An antibody at this site has to cover aromatic surface while also satisfying the charged side chains and exposed backbone around it. The target is a zinc finger protein from Saccharopolyspora, or possibly one domain of it. Its strands present tryptophans among charged neighbours, and a nearby loop adds valine, glycine, glutamate and lysine.

Target sequence: MAFWIVGVGEKVRHATDIRPGAAPAGDWIPTLCEVWIRVPFSTVIGQEPKSKDVTERCPNCTEAVSQRKYRDINWDF

Starting antibody Fv: VH: QVQLVQSGAEVKKPGASVKVSCKASGYTFTDFSMNWVRQAPGQGLEWMGEIYPEYGETYYDEKFQGRVTMTRDTSISTAYMELSRLRSDDTAVYYCARNGEVNDDLMAYWGQGTTVTVSS VL: DIQMTQSPSFLSASVGDRVTITCRASQSDNSPRAWYQQKPEKAPKRLIYKASNLASGVPSRFSGSGSGTEFTLTISSLQPEDFATYYCQQAYFRRITFGQGTKLEIK

The two are predicted to dock like this:
């Protein structure tokens, strides 16, 4: 399973196979295209996550998800 | 040509605060994270923290948590590091350092350094 | 809590020698790693990023490698201008950690 997330300071979604919540906010985690990102802080309850506005996906992660035949989902913090 | 130009040398007394500035040019300031690193005389490099300028998210090394504040003013492309309750062992050169084209391309560009001397 | 141990702390070598500097992390999973060169009274200069990528303008005699808890900087044919202190760096958990440095002296 691949999770499409927006790391801190990122302008596109990257795919990771690390389950959301497995790493604390602020930690560096790998993505499928070998770019590392920081796990974002959770959005305040009752607010829409800013990540919902980021729809573009990293092309290299898109290729990796396809080659690995992963099922995938957007995940917002 | 990415440039990071820091404010001038500071002399402070114990218990005071210092605020070092880092003016960025040659790139879109809000697209790249900025680190702060210090180096005491004759010692190694010590990472203090970083700021992501678009929304001002900060991550501090726990050694500095509670004493350091990193901010930015996006209208003038400037990052700031403020260290409070200064001690003599805070005497160091303080550097700002920008990451590369992606955030995990760490500390590609360095400012010239700002000497902070804490003496009684 | 990650600790970086860089070895050796001091290294003396001749021009033309192959030199290897090693960093060992107390825990690691191939998070981003870099190597820096610092000459006296200068800002550090990045040599290697993401463990093995040569930074722009850095001579090809510099290379980086390693995975897991250990990574290395190699200078394949030491030149007189390589006299400097070298620092490794890792991003792990929330923080970025430097090794304590290796002072390289050229005979």
């Amino acid at each position: 399973m691949a999770f499409w997330i927006v790391g801190v300071g990122e302008k596109v979604r990257h795919a990771t196979d690390i389950r959301p919540g497995a790493a604390p906010a602020g930690d560096w985690i790998p993505t499928l295209c070998e770019v590392w990102i920081r796990v974002p802080f959770s959005t305040v309850i009752g607010q829409e996550p800013k990540s919902k506005d980021v729809t573009e996906r990293c092309p290299n992660c898109t290729e990796a998800v396809s080659q690995r035949k992963y099922r995938d989902i957007n995940w917002d913090f | 040509q990415v440039q990071l130009v820091q404010s001038g040398a500071e002399v402070k007394k114990p218990g005071a605060s210092v605020k070092v500035s880092c003016k960025a040019s040659g790139y879109t300031f809000t697209d790249f994270s900025m680190n702060w690193v210090r180096q005491a005389p004759g010692q190694g490099l010590e990472w203090m923290g970083e700021i992501y300028p678009e929304y001002g998210e900060t991550y501090y090394d726990e050694k500095f948590q509670g004493r350091v504040t990193m901010t930015r003013d996006t209208s003038i492309s400037t990052a700031y590091m403020e260290l409070s309750r200064l001690r003599s062992d805070d005497t160091a050169v303080y550097y700002c350092a920008r990451n590369g084209e992606v955030n995990d391309d760490l500390m590609a560009y360095w400012g010239q350094g700002t000497t902070v001397t804490v003496s009684s | 809590d990650i600790q970086m141990t860089q070895s050796p702390s001091f290294l003396s070598a001749s021009v033309g020698d192959r030199v290897t500097i090693t960093c060992r992390a107390s825990q690691s999973d191939n998070s981003p790693r870099a190597w820096y060169q610092q000459k006296p009274e200068k800002a550090p200069k990045r040599l290697i990023y993401k463990a093995s990528n040569l930074a722009s303008g850095v001579p090809s005699r510099f290379s980086g490698s390693g995975s897991g808890t250990e990574f290395t900087l190699t200078i394949s044919s030491l030149q007189p201008e390589d006299f400097a202190t070298y620092y490794c760096q890792q991003a792990y958990f929330r923080r970025i950690t430097f090794g304590q440095g290796t002072k390289l002296e050229i005979k």

The structures and outcomes described here are all computed predictions, and no binding has been measured. Numbering runs sequentially along each chain and follows no antibody scheme. Binder residues are labelled heavy or light, and residues without a chain label belong to the target. Each round modifies the running best, initially the starting design.

Round 1 makes the replacement heavy p.Asp104Tyr in CDR-H3, where the aspartate rests against Val35 and Trp36 and hydrogen-bonds to the Trp36 backbone. The replacement is likely a large setback, and it is dropped. The variant has no reliably modelled position on the target. A small carboxylate suits the edge of a strand, and a bulky phenol probably cannot reproduce its hydrogen bond.

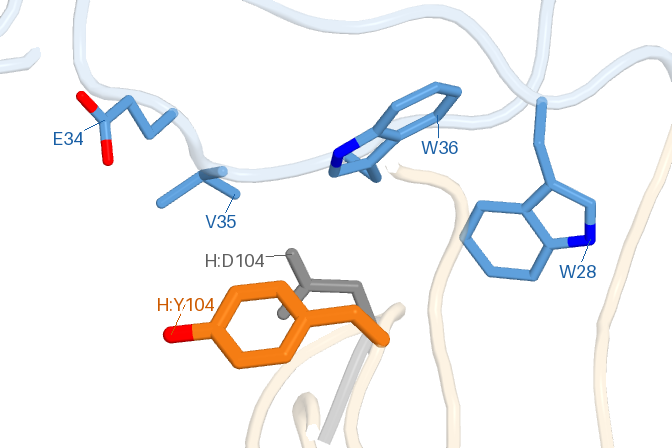
Heavy p.Asp104Tyr, with the old side chain in gray, the new one in orange, and target Trp28, Glu34, Val35 and Trp36 in blue. Throughout, dashed lines are the polar contacts of just the one model drawn; the text goes by what most predictions agree on, which may be fewer bonds.

Round 2 tries light p.Pro32Asn/p.Arg94Asn. The CDR-L1 proline lies against Trp36, while the CDR-L3 arginine touches Gly26 and hydrogen-bonds to Arg38 through its own backbone. Predicted affinity shows a steep decline from the running best, so neither is kept. No dependable complex emerges. Asparagine offers neither proline's nonpolar ring nor arginine's reach, and either loss could be responsible.

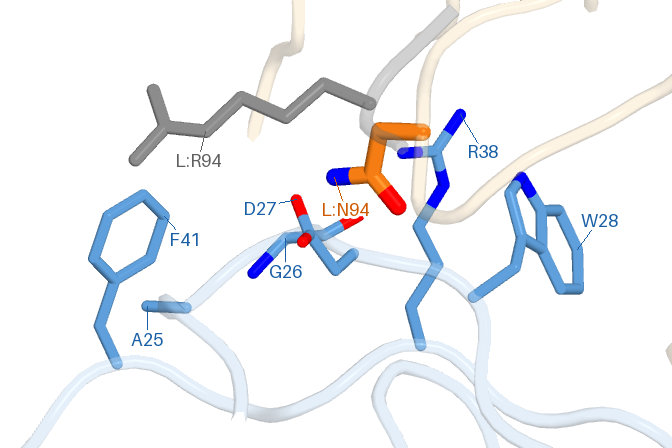
Light p.Arg94Asn, overlaid on the earlier design's pose, near target Gly26, Asp27 and Arg38.

Round 3 combines heavy p.Glu50Phe/light p.Asn30Tyr. The CDR-H2 glutamate forms a salt bridge with Arg38, and the CDR-L1 asparagine only grazes Trp36. With this pair, the predicted affinity of the binder for the target falls sharply, and the running best stands. The binder's placement becomes uncertain. Depriving Arg38 of its countercharge is a plausible cause, although the replacements are not tested separately.

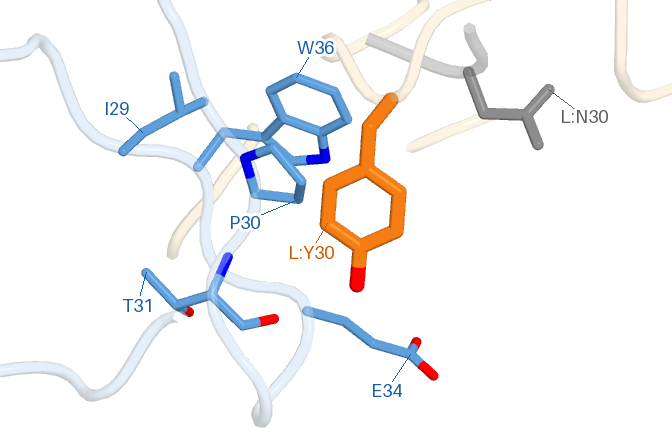
Light p.Asn30Tyr, overlaid on the earlier design's pose, near target Glu34 and Trp36.

Round 4 introduces heavy p.Leu106Asp at a CDR-H3 leucine that leans on Trp28. This is likely a major setback and is discarded. The prediction settles on no trustworthy arrangement. A carboxylate is costly to strip of water, which may make it a poor neighbour for the largely nonpolar indole ring.

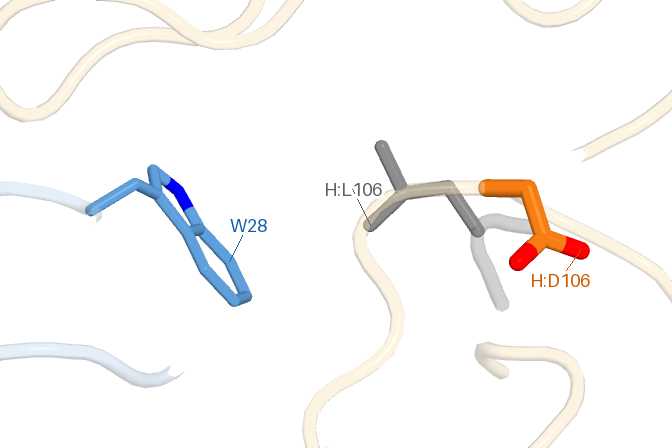
Heavy p.Leu106Asp, overlaid on the earlier design's pose, beside target Trp28.

Round 5 tests heavy p.Tyr52Met/p.Leu106Ala. The CDR-H2 tyrosine spans Val8, Gly9 and Arg38, and the leucine meets Trp28. The expected affinity marks a large decline from the running best, and the pair is set aside. No new contacts can be read with confidence. Flexible methionine may be a poor substitute for a flat ring, but the alanine could also contribute.

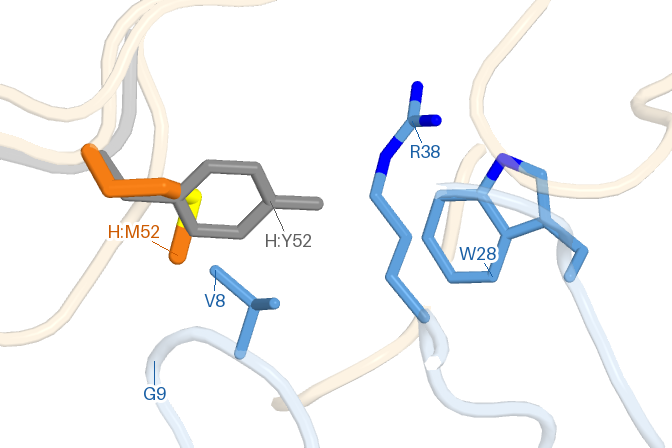
Heavy p.Tyr52Met, overlaid on the earlier design's pose, with target Val8, Gly9, Trp28 and Arg38.

Round 6 applies heavy p.Leu106Pro to the same leucine beside Trp28. With proline, the modelled affinity rises, and this variant becomes the running best. The proline makes no lasting target contact, and light Arg94 loses its packing against Gly26, so contacts do not explain the gain. Proline restricts the backbone and may favor a useful CDR-H3 shape. This also suggests that the aspartate in round 4 costs more than just the leucine's contact.

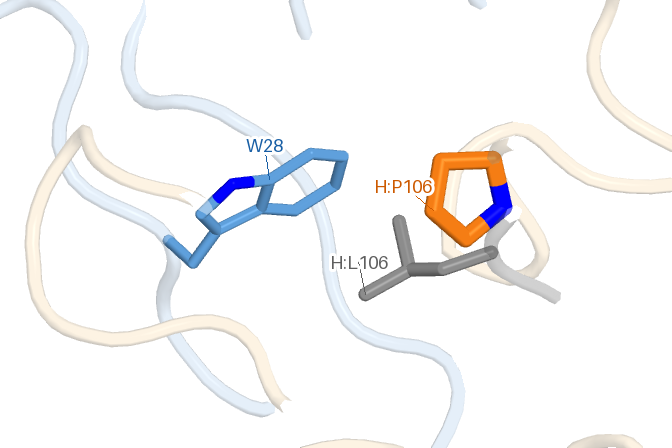
Heavy p.Leu106Pro beside target Trp28.

Round 7 makes heavy p.Asn103Arg in CDR-H3. In the running best, this asparagine hydrogen-bonds to Glu10 and to the backbone of Val8 and Gly9, and it also touches Trp28. The replacement is likely a severe setback and is not retained. The model cannot place the variant securely. Arginine might seem a natural partner for Glu10, but it is probably too long for a space where a short amide reaches the loop's backbone.

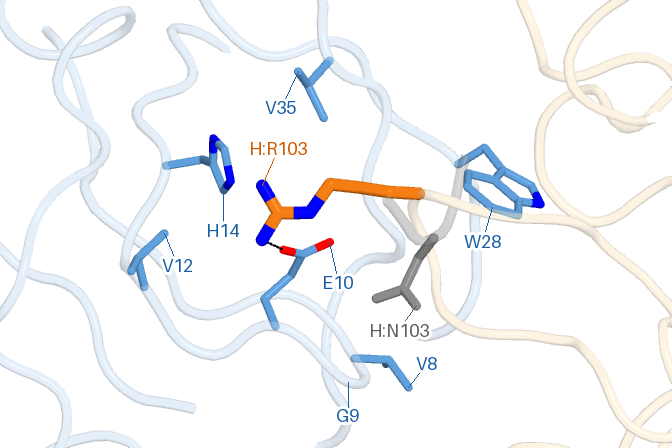
Heavy p.Asn103Arg among target Val8, Gly9, Glu10 and Trp28.

Round 8 pairs heavy p.Glu54Asp/light p.Arg94Lys. The CDR-H2 glutamate forms a salt bridge with Lys11. The arginine now forms one with Asp27, and it hydrogen-bonds to the Ala25 backbone and, through its own backbone, to Arg38. Predicted affinity shows no real departure from the running best, which stays in place. The lysine keeps those interactions and touches Gly26, while the shorter aspartate loses Lys11. That salt bridge may be dispensable, unless the two replacements offset each other.

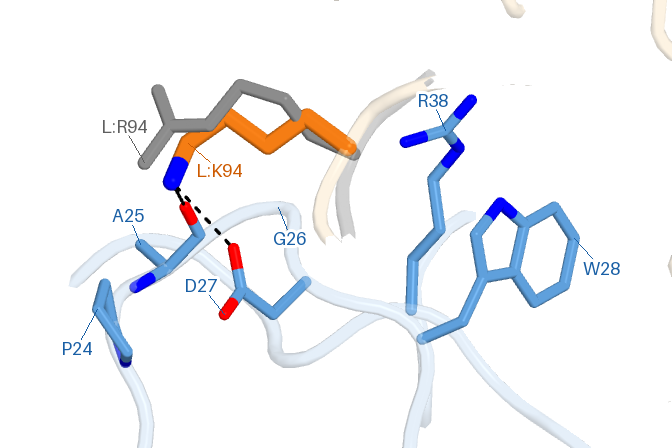
Light p.Arg94Lys with target Ala25, Gly26, Asp27 and Arg38.

Round 9 brings heavy p.Phe32His/light p.Ile96Leu. The CDR-H1 phenylalanine has no consistent target contact, and the CDR-L3 isoleucine brushes Trp28 and Arg38. With both replacements, the computed affinity rises, and they are carried forward. The histidine likewise makes no stable contact, and the leucine only skims Trp28. These contacts leave the gain unexplained, and neither replacement can take the credit alone.

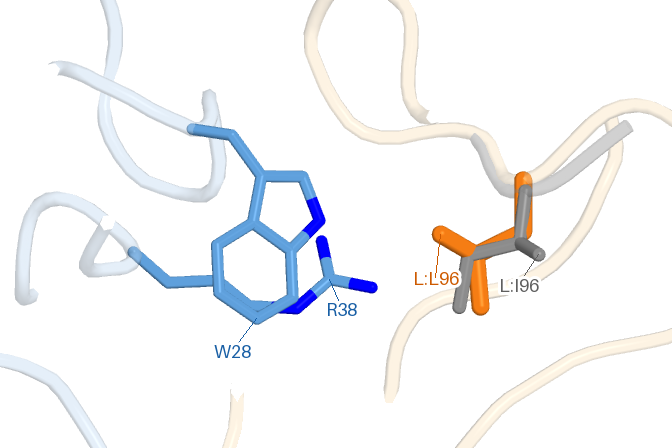
Light p.Ile96Leu near target Trp28 and Arg38.

Round 10 examines light p.Pro32Ala, at the proline lying against Trp36. This is likely a setback, so the proline stays. Alanine hardly reaches the tryptophan. The proline ring probably supplies both nonpolar surface and a fixed loop shape, which would also fit the result with asparagine in round 2.

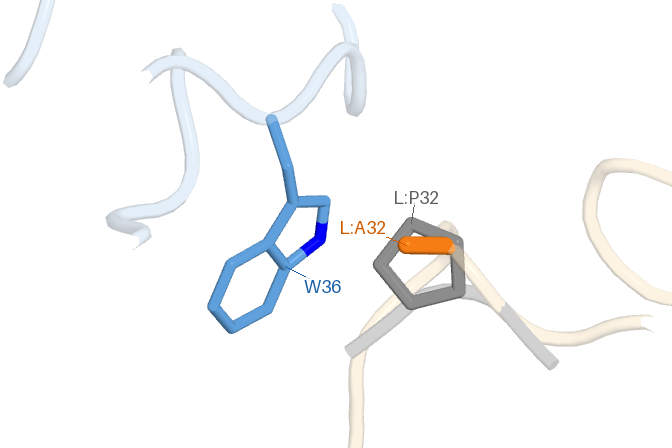
Light p.Pro32Ala beside target Trp36.

Round 11 joins heavy p.Asp104Ile/light p.Ala91Leu. The aspartate touches Trp36 and hydrogen-bonds to its backbone, and the CDR-L3 alanine sits against Trp28. The affinity prediction is a large decline from the running best, and both are dropped. Isoleucine contacts both tryptophans and leucine still meets Trp28, but the bond to the Trp36 backbone disappears, as does the one from heavy Asn103 to Gly9. Added nonpolar bulk apparently fails to repay the lost hydrogen bonds, though the blame cannot be divided.

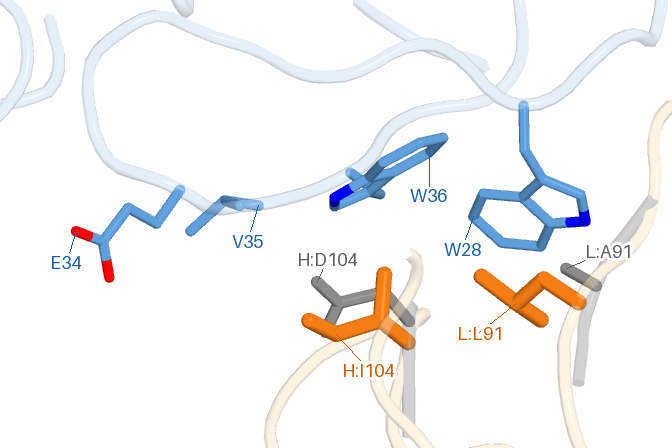
Heavy p.Asp104Ile/light p.Ala91Leu with target Trp28, Glu34, Val35 and Trp36.

Round 12 makes light p.Asn30Trp, where the asparagine is in marginal contact with Trp36. With tryptophan, the predicted affinity stays about where it was, and the running best is unchanged. The new residue hydrogen-bonds to Trp36 through its backbone, and light Leu96 settles against Trp28. A backbone bond needs no indole, so the large side chain may add little. Its tolerance here hints that heavy p.Glu50Phe is the more damaging half of round 3.

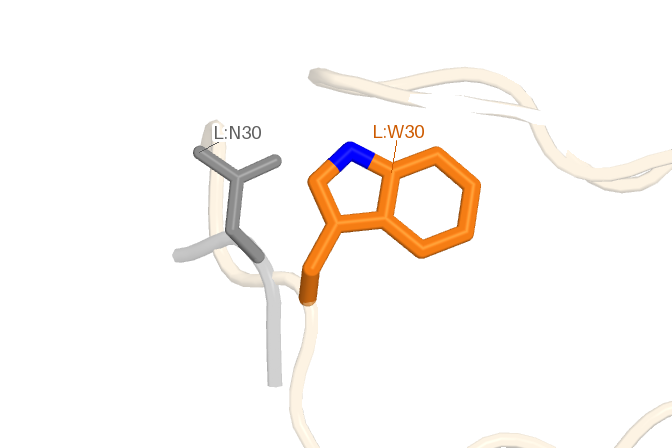
Light p.Asn30Trp, with no target residue close enough to be drawn.

Round 13 tries heavy p.Asn103Tyr, at the asparagine that engages Val8, Gly9, Glu10 and Trp28. It is likely a large setback and is discarded. No convincing bound arrangement is found. Since arginine and tyrosine fare alike despite their different charges, size and hydrogen-bond geometry probably govern this position.

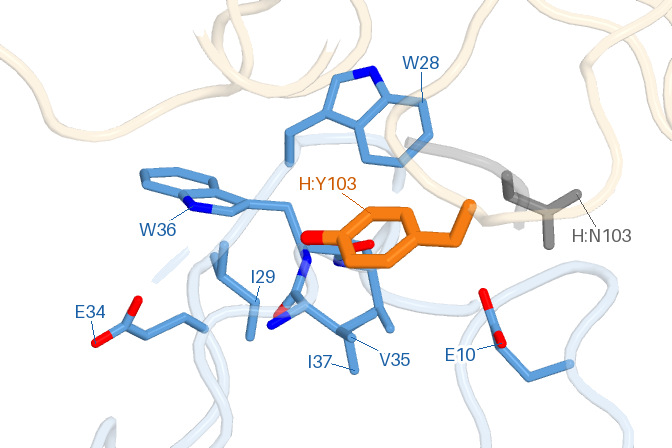
Heavy p.Asn103Tyr, overlaid on the earlier design's pose, with target Glu10, Trp28, Val35 and Trp36.

Round 14 combines heavy p.Asp104Tyr/light p.Arg94Lys. The aspartate holds the Trp36 backbone, while the arginine pairs with Asp27 and bonds through its backbone to Arg38. Modelled affinity declines steeply from the running best, so neither is adopted. The lysine preserves the arginine's interactions and adds contacts with Ala25 and Gly26. The tyrosine lies across Trp28, Val35 and Trp36 but lacks the hydrogen bond. Given rounds 1 and 8, the tyrosine is the probable cause.

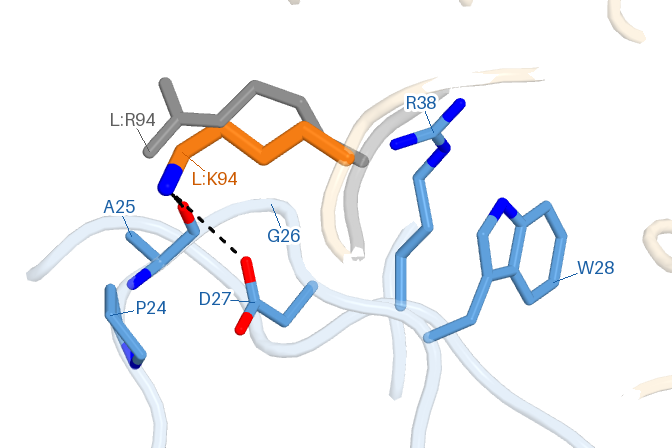
Light p.Arg94Lys near target Ala25, Gly26, Asp27 and Arg38.

Round 15 tests heavy p.Tyr55Phe/light p.Ser31Pro. The CDR-H2 tyrosine rests on Lys50 in a target helix, and the CDR-L1 serine touches Trp36. With this pair, the expected affinity rises, giving a new running best. The phenylalanine scarcely reaches Lys50, while the proline keeps the Trp36 contact. Light Asn30 gains a backbone hydrogen bond to Trp36, and light Leu96 closes onto Trp28, although the same contacts bring no gain in round 12. Proline may stiffen CDR-L1 against the indole, but its effect is not separated from the phenylalanine's.

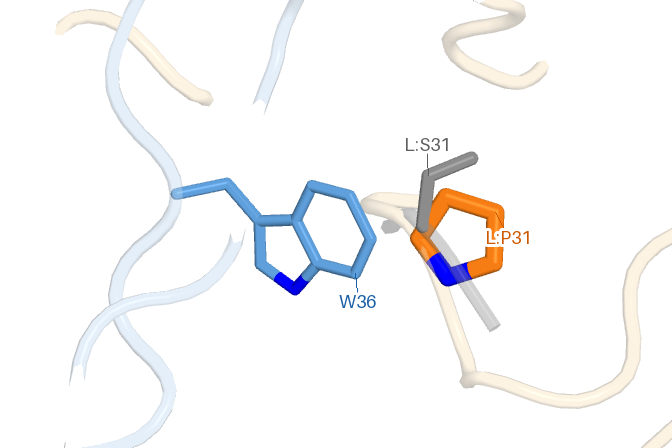
Light p.Ser31Pro beside target Trp36.

The best design overall carries heavy p.Phe32His/p.Tyr55Phe/p.Leu106Pro and light p.Ser31Pro/p.Ile96Leu. It is predicted to bind far better than the start, with a confidently modelled interface.

Final sequence: VH: QVQLVQSGAEVKKPGASVKVSCKASGYTFTDHSMNWVRQAPGQGLEWMGEIYPEFGETYYDEKFQGRVTMTRDTSISTAYMELSRLRSDDTAVYYCARNGEVNDDPMAYWGQGTTVTVSS VL: DIQMTQSPSFLSASVGDRVTITCRASQSDNPPRAWYQQKPEKAPKRLIYKASNLASGVPSRFSGSGSGTEFTLTISSLQPEDFATYYCQQAYFRRLTFGQGTKLEIK

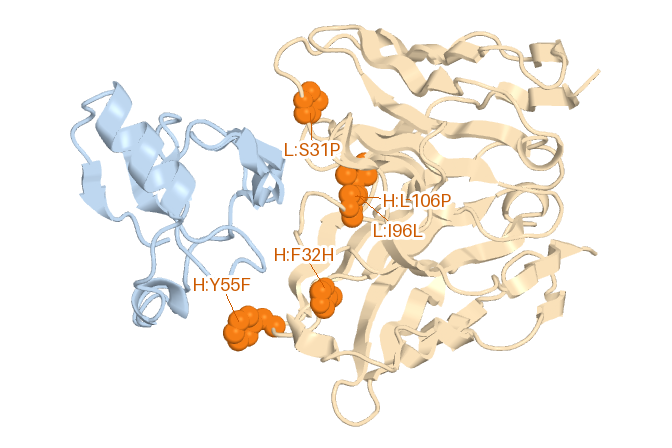
The whole final complex, with the target in pale blue, the binder in pale orange and the side chains that differ from the start as orange spheres.

Against this target, the predictions favor short polar side chains where CDR-H3 meets exposed backbone: heavy Asn103 for the loop from Val8 to Glu10, and heavy Asp104 for Trp36. Around the tryptophans they favor modest nonpolar surfaces, with light Pro31 and Pro32 on Trp36 and light Ala91 and Leu96 on Trp28. Heavy Tyr52 and Tyr59 lay aromatic rings over Val8 and Arg38, while the acidic heavy Glu50 and Asp31 pair with Arg38 and Lys11 respectively. Light Phe93 and Arg94 use their backbones to hydrogen-bond to the target's strands, and lysine appears acceptable in place of that arginine. Several of these roles rest on modelled contacts alone.

The predictions also favor proline at heavy position 106, perhaps for loop shape, and disfavor aspartate there. They argue against enlarging heavy Asn103 or Asp104, against removing the ring of light Pro32 and, less certainly, against leaving Arg38 without its acidic partner.